Replacements at the interface of a nanobody modelled against a MerR-family regulator

The target is a DNA-binding transcriptional regulator of the MerR family from Bacillota, and the sequence used here may be one domain of it. Proteins of this family bind DNA and control transcription. The binder is a nanobody of 115 residues, and both chains are numbered sequentially from their first residue.

Target sequence: MEIRKTKEEIFIVLYKVKEIADMAGVSVRTLHHYDKIGLLKPNEVNESGYRFYTLESLEKLQQILFFKELDFNLHEIKEMIEKSDFDRKEALKDQKKLLEKN

Starting nanobody: EVQLVESGGGLVQAGESLRLSCAASGSTFRIYLMGWYRQPPGKQREGVAAIDNNDRTGYAESVKGRFAISKANAKNTVYLQMNSLRPEDTAVYYCKVKQLFASYWGQGTQVTVSS

Predicted starting complex, target first:
Amino acid sequence: MEIRKTKEEIFIVLYKVKEIADMAGVSVRTLHHYDKIGLLKPNEVNESGYRFYTLESLEKLQQILFFKELDFNLHEIKEMIEKSDFDRKEALKDQKKLLEKN
Amino acid sequence: EVQLVESGGGLVQAGESLRLSCAASGSTFRIYLMGWYRQPPGKQREGVAAIDNNDRTGYAESVKGRFAISKANAKNTVYLQMNSLRPEDTAVYYCKVKQLFASYWGQGTQVTVSS
């Protein structure tokens, strides 16, 4: 909802789920599903149950959507997000070859 | 890559005002957050003010009501209006911008407030 200063003396922006969904071009339902399966968790949930995300969440979401556009399934995407940059590059090369054969 | 150029610092007396500017150039696509930080003598760097791409603002408690952040989107420039300056506002002031995958800092401008 607003800009917040952390204890590390840096500013962050907290976004509501609708704001993140609109910025990324996905539905709120998609973000709730990603939360449920552990693919993309909100930064915090308030006492009323509203989910809040950061710009880092948007960054991760854009990576998820990019991999989804390359026909990775959600299990594969979750594993790729947890891998090192090297392993991700190798997986993308393999997926690119598979898509080109079709 | 983004280059940041700060200006407007200087020496002033307590109670006076200064306006800092920070112009961003280069690959300025999708700047989500622009802000000012300061490093007082002998202290760690601290956030002063920030503004996002929806014009929401945030301020350190010590500057609320005295400082105002604004931006000119067409110029990729952020401003810090500093009113009612106090000696404890003396610091090197740094501009920061955040894009989705990168953050950039200016080199800093000195603000000195004498009593």
């Amino acid at each position: 909802m607003e800009i917040r200063k952390t204890k590390e003396e840096i500013f962050i922006v907290l976004y509501k789920v609708k704001e993140i969904a609109d910025m990324a071009g996905v539905s709120v339902r998609t973000l709730h599903h990603y939360d449920k399966i552990g693919l993309l968790k909100p930064n915090e949930v308030n006492e009323s149950g509203y989910r809040f995300y950061t710009l880092e969440s948007l960054e991760k979401l854009q990576q998820i959507l990019f991999f989804k556009e390359l026909d990775f399934n959600l299990h594969e995407i979750k594993e790729m997000i947890e891998k090192s940059d090297f392993d991700r590059k190798e997986a993308l090369k393999d997926q690119k070859k598979l898509l080109e054969k079709n | 890559e983004v280059q940041l150029v700060e200006s407007g610092g200087g020496l002033v007396q307590a109670g006076e005002s200064l306006r800092l500017s920070c112009a961003a150039s280069g690959s300025t696509f999708r700047i989500y957050l622009m802000g000012w930080y300061r490093q007082p003598p002998g202290k760690q760097r601290e956030g002063v003010a920030a503004i996002d791409n929806n014009d929401r603002t945030g301020y350190a408690e010590s500057v609320k009501g005295r400082f105002a952040i604004s931006k000119a989107n067409a110029k990729n420039t952020v401003y810090l209006q500093m009113n009612s300056l106090r000696p404890e506002d003396t610091a090197v002031y740094y501009c920061k911008v955040k894009q989705l995958f990168a953050s950039y800092w200016g080199q800093g401008t000195q603000v000195t407030v004498s009593s």

The structures are computed, not measured, and so are the outcomes: every effect described below rests on how a structure prediction model rates the interface. Whether any of these designs binds in reality is unknown.

In its modelled pose, the starting design covers two neighbouring surfaces of the target. The first is the strand region near the target's N-terminus. There the binder's L33, in CDR1, rests against the target's I3, F11 and V13, while A50, in CDR2, touches I3 and F11. The framework residue Y37 lies against I10 and F11, and its side chain hydrogen bonds to the backbone of F11. G47 and the target's E9 are joined backbone to backbone, although the binder's E46 brings a second negative charge close to that same E9. Also in CDR2, D52 contacts I3, and R56 reaches M1 and forms a salt bridge with E19. The second surface is helical. Y32 of CDR1 sits on the target's L55 and L58, and CDR3 adds K98 against L55, L100 against L55, L58 and E59, and F101 against E59. In the trials that follow, each replacement is made on the best design so far, called the incumbent, and compared with it.

Trial 1 is A50P, in CDR2. It is predicted to diminish binding by a large margin, and the incumbent stays. The original alanine is a small side chain in contact with the target's I3 and F11. The model finds no dependable placement for the proline version, so its new contacts cannot be read. A plausible reason is that the bulkier, more rigid proline does not suit this close-fitting spot.

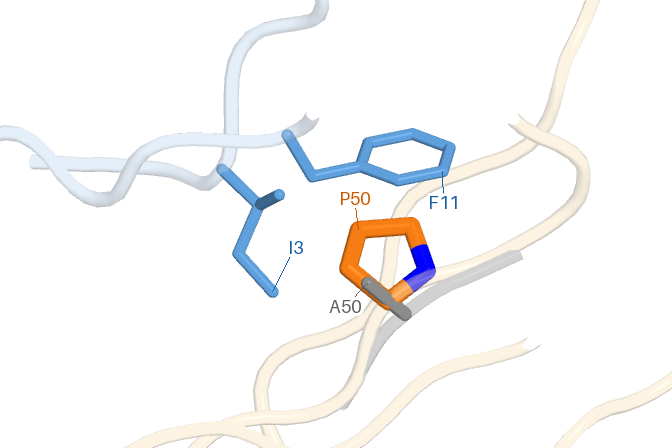
Close-up of A50P, laid onto the earlier design's pose, with the old side chain in gray, the new one in orange and the target's I3 and F11 in blue. Dashes in these pictures mark polar contacts in a single prediction; only those that persist from model to model count as bonds in the text.

Trial 2 returns to the same position with A50V. Predicted binding is reduced, plainly though not drastically, and the incumbent is retained. Alanine's contacts with the target's I3 and F11 are no longer seen in a pose that can be trusted. Valine is just as nonpolar as alanine, so the likelier difficulty is its extra bulk.

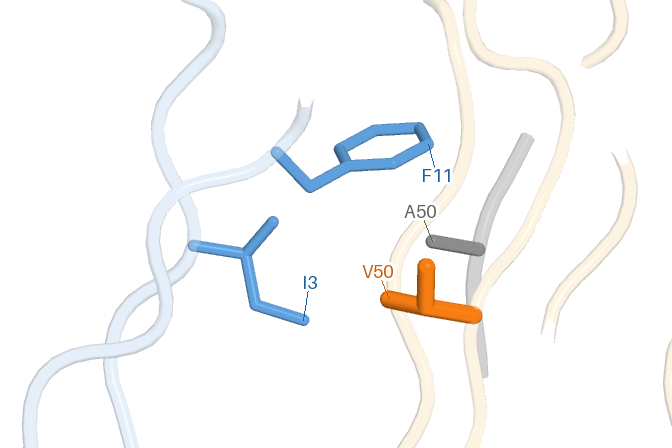
Close-up of A50V, with the target's I3 and F11.

Trial 3 is A50W, the largest side chain placed here. Predicted binding is much reduced, and the design is not carried forward. Where alanine met I3 and F11 of the target, the model offers no reliable position for the tryptophan. Size is again the probable obstacle, since the large ring system needs room that the small alanine did not.

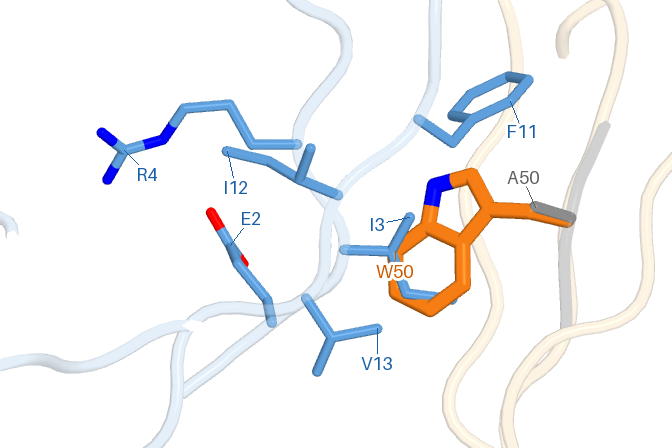
Close-up of A50W, laid onto the earlier design's pose, with target residues including I3, F11 and V13.

Trial 4 moves along CDR2 to G58P. The replacement is predicted to diminish binding greatly, so the incumbent is unchanged. G58 has only a marginal contact with the target's I3 and F11, and the pose of the variant is too uncertain to show what proline does instead. Glycine is the most flexible residue and proline the most rigid, so the loop may no longer take the shape it had.

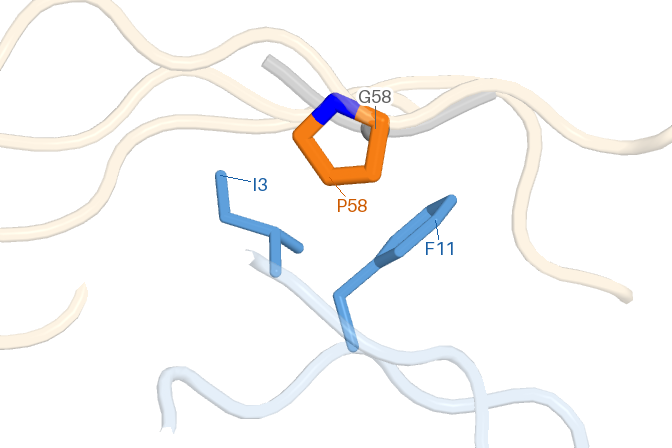
Close-up of G58P, laid onto the earlier design's pose, with the target's I3 and F11.

Trial 5 turns to CDR3 with L100E. A large drop in predicted binding follows, and the incumbent remains in place. The leucine lies against the target's L55, L58 and E59, a largely greasy patch with an acid at its edge. No trustworthy arrangement emerges for the glutamate. Its negative charge is probably unwelcome beside two leucines and another acid.

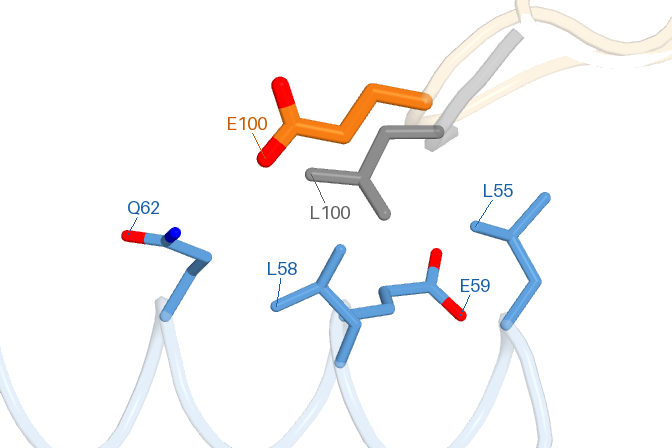
Close-up of L100E, laid onto the earlier design's pose, with the target's L55, L58, E59 and Q62.

Trial 6 is R56D, which reverses a charge in CDR2. Predicted binding is far lower, and the incumbent is kept. The arginine touches the target's M1 and holds a salt bridge with E19. Aspartate cannot form that bridge, and the model does not settle on a pose for it. Repulsion between two negative charges is a reasonable explanation.

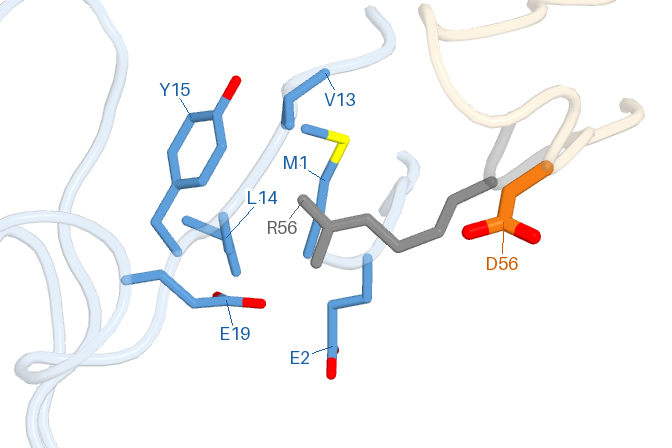
Close-up of R56D, with target residues including M1, Y15 and E19.

Trial 7 is F101N, near the tip of CDR3. It is predicted to diminish binding strongly, and the design is set aside. The phenylalanine rests against the target's E59, on the helical surface. With asparagine the interface is no longer modelled with any assurance. The small polar side chain lacks the broad nonpolar face of the ring, which may be what this position supplies.

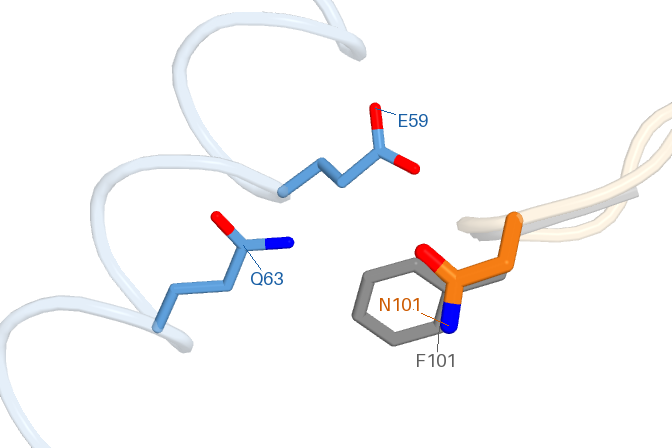
Close-up of F101N, laid onto the earlier design's pose, with the target's E59 and Q63.

Trial 8 keeps the ring but adds a hydroxyl group: F101Y. Even so, predicted binding is sharply reduced, and the incumbent holds. Phenylalanine's contact with the target's E59 gives way to a placement too doubtful to interpret. The added polar group, the only chemical difference, is apparently poorly accommodated, though the contacts do not show why so small a change should cost so much.

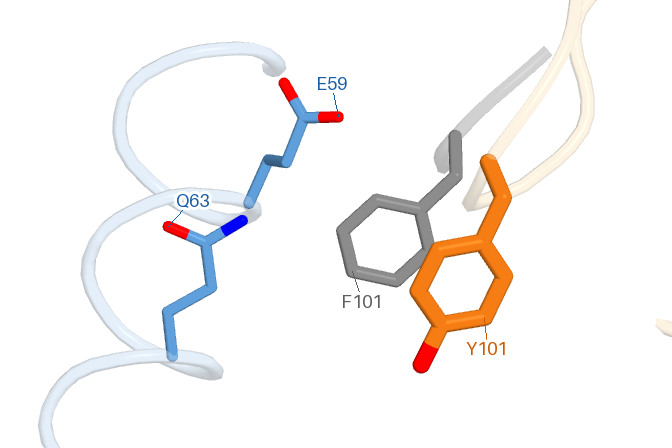
Close-up of F101Y, laid onto the earlier design's pose, with the target's E59 and Q63.

Trial 9 tests F101L, which is nonpolar but has no ring. Predicted binding is reduced by a wide margin, and the incumbent is not displaced. The starting phenylalanine leans on the target's E59, while the leucine has no position the model is sure of. Leucine keeps the greasy character but loses aromaticity and some size, so the ring itself seems to matter.

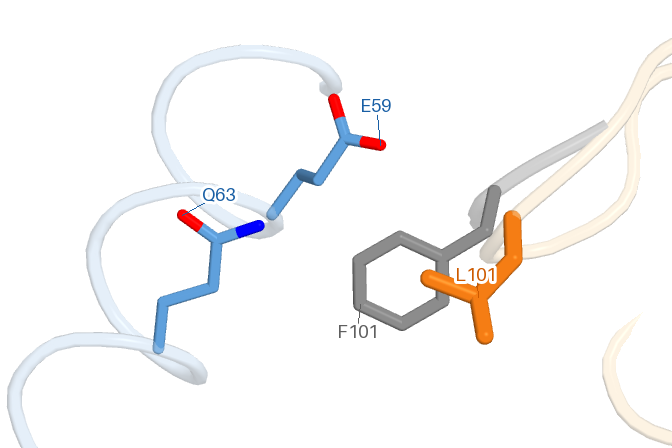
Close-up of F101L, laid onto the earlier design's pose, with the target's E59 and Q63.

Trial 10 goes back one residue in CDR3, to L100W. This replacement, too, is predicted to diminish binding heavily, and the incumbent continues. Leucine meets L55, L58 and E59 of the target, whereas the tryptophan cannot be placed with confidence. As tryptophan is also largely nonpolar, its much greater size is the more likely problem.

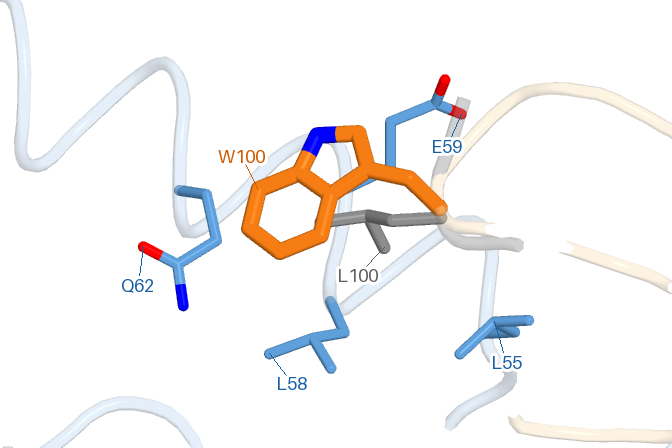
Close-up of L100W, laid onto the earlier design's pose, with the target's L55, L58, E59 and Q62.

Trial 11 is R56S, in CDR2. Predicted binding falls far below that of the incumbent, which is retained. The arginine's salt bridge with the target's E19 and its contact with M1 have no visible replacement, because the variant's pose is unreliable. Serine is short and uncharged, so it cannot answer the negative charge of E19.

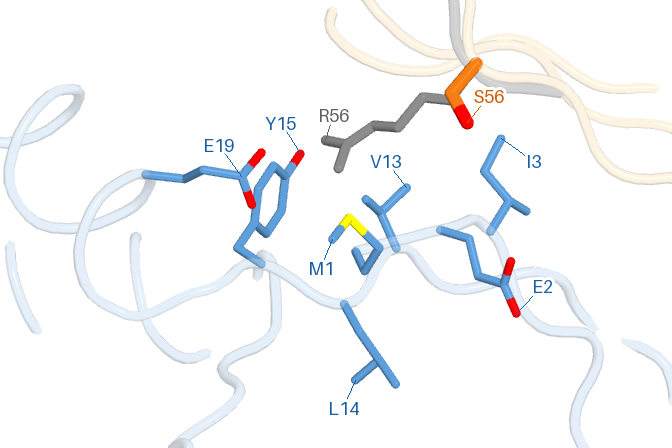
Close-up of R56S, laid onto the earlier design's pose, with target residues including M1, Y15 and E19.

Trial 12 is Y32V, in CDR1. Predicted binding is much reduced, and the design goes no further. The tyrosine lies on the target's L55 and L58, and the model gives no firm account of where valine would sit. Valine is nonpolar, as the leucines are, but it is much smaller and has no ring, so it probably covers less of them.

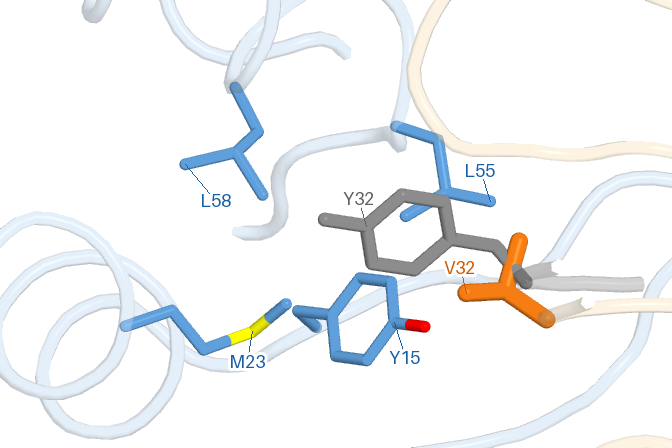
Close-up of Y32V, with the target's Y15, M23, L55 and L58.

Trial 13 is R56I, which puts a greasy side chain in place of the charged one. It is predicted to diminish binding by a large amount, leaving the incumbent as it was. Arginine serves both the target's M1 and its E19, and the isoleucine version yields no pose worth reading. Isoleucine could in principle suit M1, but it leaves the charge of E19 unpaired.

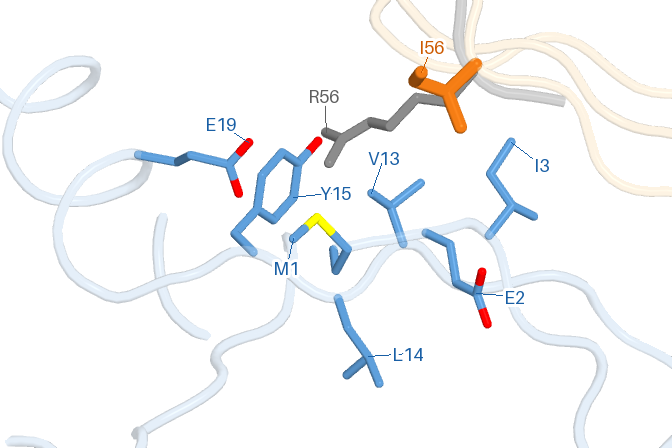
Close-up of R56I, laid onto the earlier design's pose, with target residues including M1, Y15 and E19.

Trial 14 is G58M, at the CDR2 glycine. Predicted binding is greatly reduced, and the incumbent stands. The glycine only grazes the target's I3 and F11, and the methionine is not placed convincingly. A long side chain added where there was none may be hard to fit so close to the target.

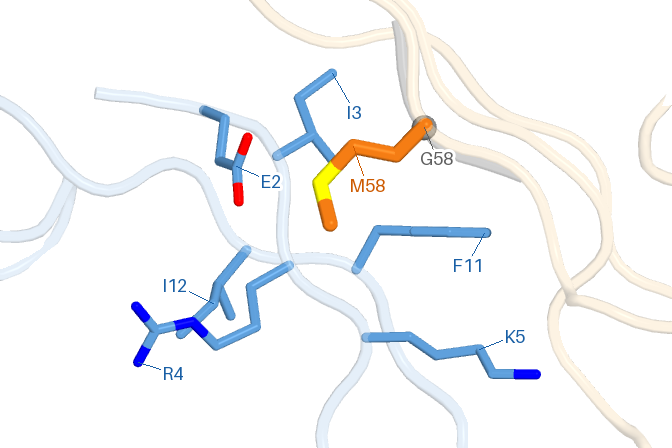
Close-up of G58M, laid onto the earlier design's pose, with target residues including I3, K5 and F11.

Trial 15 is D52E, a replacement that preserves the negative charge. Predicted binding is nonetheless far worse, and the incumbent is kept. D52, in CDR2, contacts the target's I3, but the glutamate has no dependable placement. Its greater length is the main difference and may disturb the fit, although the single contact with I3 does not account for so large an effect.

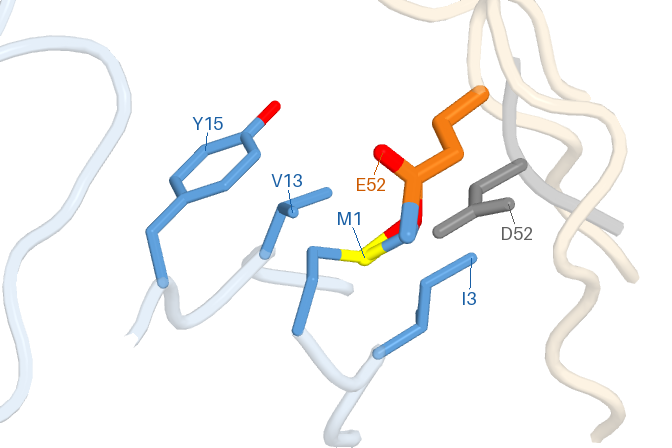
Close-up of D52E, with the target's M1, I3, V13 and Y15.

Trial 16 is K98E, in CDR3. It is predicted to boost binding by a large margin, and it becomes the new incumbent. The lysine lay against the target's L55, while the glutamate makes only slight contact with F11 and L55. Elsewhere, the backbone of G47 gains a further hydrogen bond to E9, the binder's E46 no longer crowds E9 with like charge, and L33 loses its contact with I3. Relief of that repulsion may contribute, but these contacts do not fully explain the size of the gain.

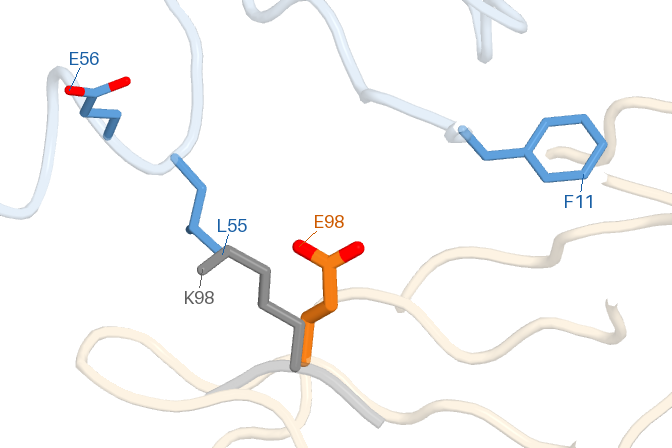
Close-up of K98E, with the target's F11, L55 and E56.

Trial 17, made on the K98E design, is Y32H. Predicted binding is strongly reduced, so K98E remains the incumbent. In this design Y32 touches the target's M23 as well as L55 and L58, and histidine gives no pose that can be relied on. Histidine has a ring, but a smaller and more polar one, which is probably less at home against these nonpolar side chains.

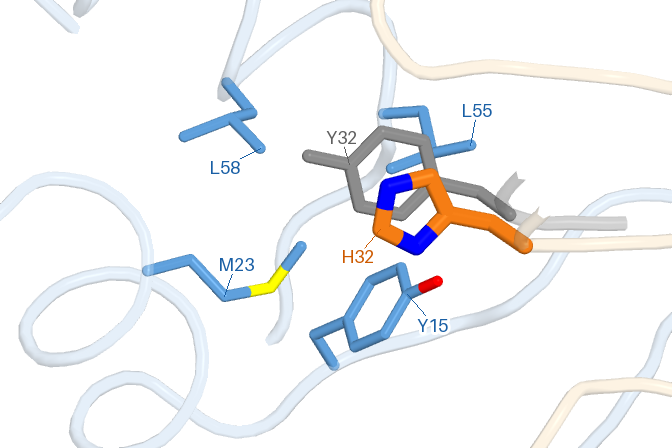
Close-up of Y32H, with the target's Y15, M23, L55 and L58.

Trial 18 is L100K, again on the K98E design. It is predicted to diminish binding severely, and the incumbent is unchanged. Here the new contacts can be read: the leucine's contacts with the target's L55, L58 and E59 give way to a hydrogen bond between K100 and Q62, while L33 regains I3. The polar bond seems not to repay the lost nonpolar contact.

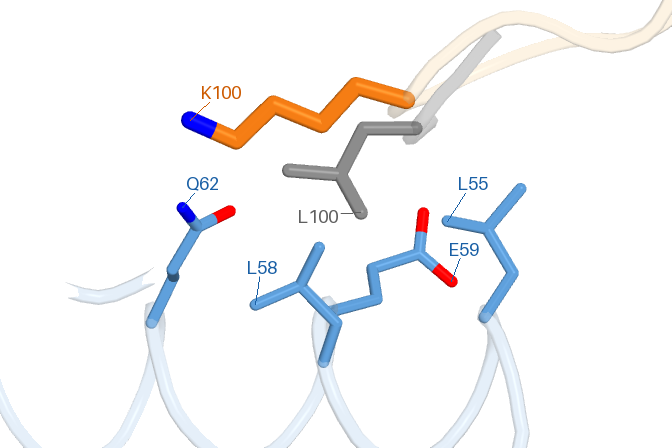
Close-up of L100K, with the target's L55, L58, E59 and Q62.

Trial 19 is N54F, in CDR2, on the K98E design. Predicted binding is improved, by a plain rather than a large step, and the replacement is carried forward. N54 had no lasting contact with the target, whereas F54 lies against Y15, E19 and M23. N53 now hydrogen bonds to Y15, the backbone of F101 hydrogen bonds to E59, and L33 exchanges V13 for I12. The likely reason is that a large aromatic side chain fills a place where asparagine contributed little.

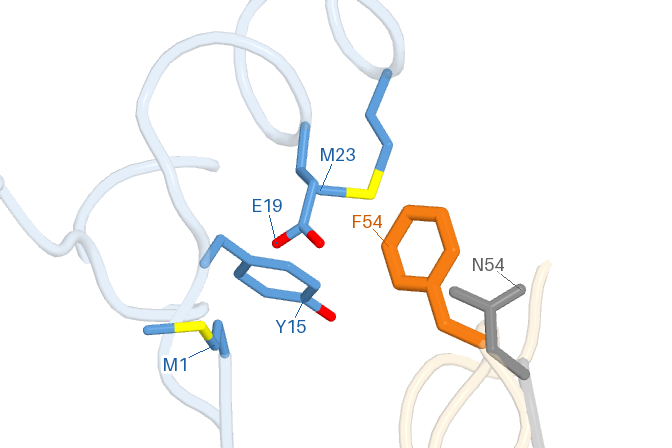
Close-up of N54F, with the target's M1, Y15, E19 and M23.

The best design overall therefore carries two replacements, K98E and N54F. Its predicted binding is far better than that of the starting nanobody, though the model is only moderately confident in the interface.

Final nanobody: EVQLVESGGGLVQAGESLRLSCAASGSTFRIYLMGWYRQPPGKQREGVAAIDNFDRTGYAESVKGRFAISKANAKNTVYLQMNSLRPEDTAVYYCKVEQLFASYWGQGTQVTVSS

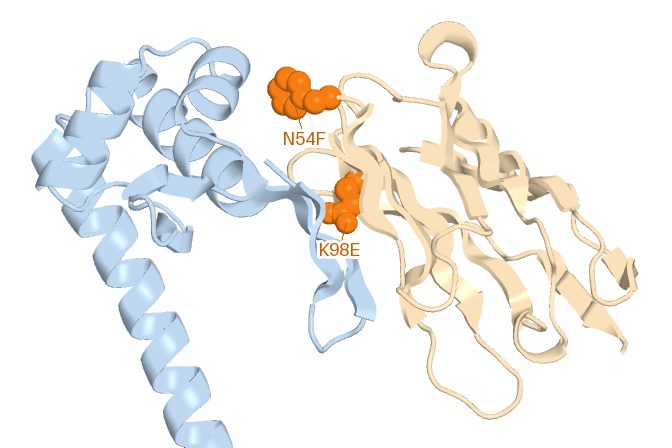
The whole final complex, with the target in pale blue, the binder in pale orange, and the side chains that differ from the start as orange spheres.

Taken together, the predictions favor a binder that meets both surfaces of this target with closely matched side chains. On the helical surface, position 32 calls for tyrosine over M23, L55 and L58, as neither a small nonpolar residue nor a smaller, more polar ring replaces it. Position 100 needs a nonpolar side chain of leucine's size: either charge is costly there, and so is the bulk of tryptophan. Position 101, beside E59, favors phenylalanine specifically, since losing the ring or adding a hydroxyl group to it is costly.

Along the strand region, position 50 should stay small against I3 and F11, and G58 is best left alone. Position 56 needs a positive charge to pair with E19; acidic, small polar and greasy replacements all fare much worse. D52 appears sensitive to length, though only one alternative was tried. L33, Y37 and G47 also carry contacts in the final model, but no replacement tested them.

Two positions leave room for improvement on the start. A large aromatic residue at position 54 can use the space around Y15, E19 and M23. At position 98, glutamate is favored over lysine, but the reason remains uncertain and should not be read as a general call for acids near this helix, given how poorly glutamate fares at position 100. What to avoid, then, is added bulk at positions 50 and 58, charge at position 100, and any loss of the positive charge facing E19.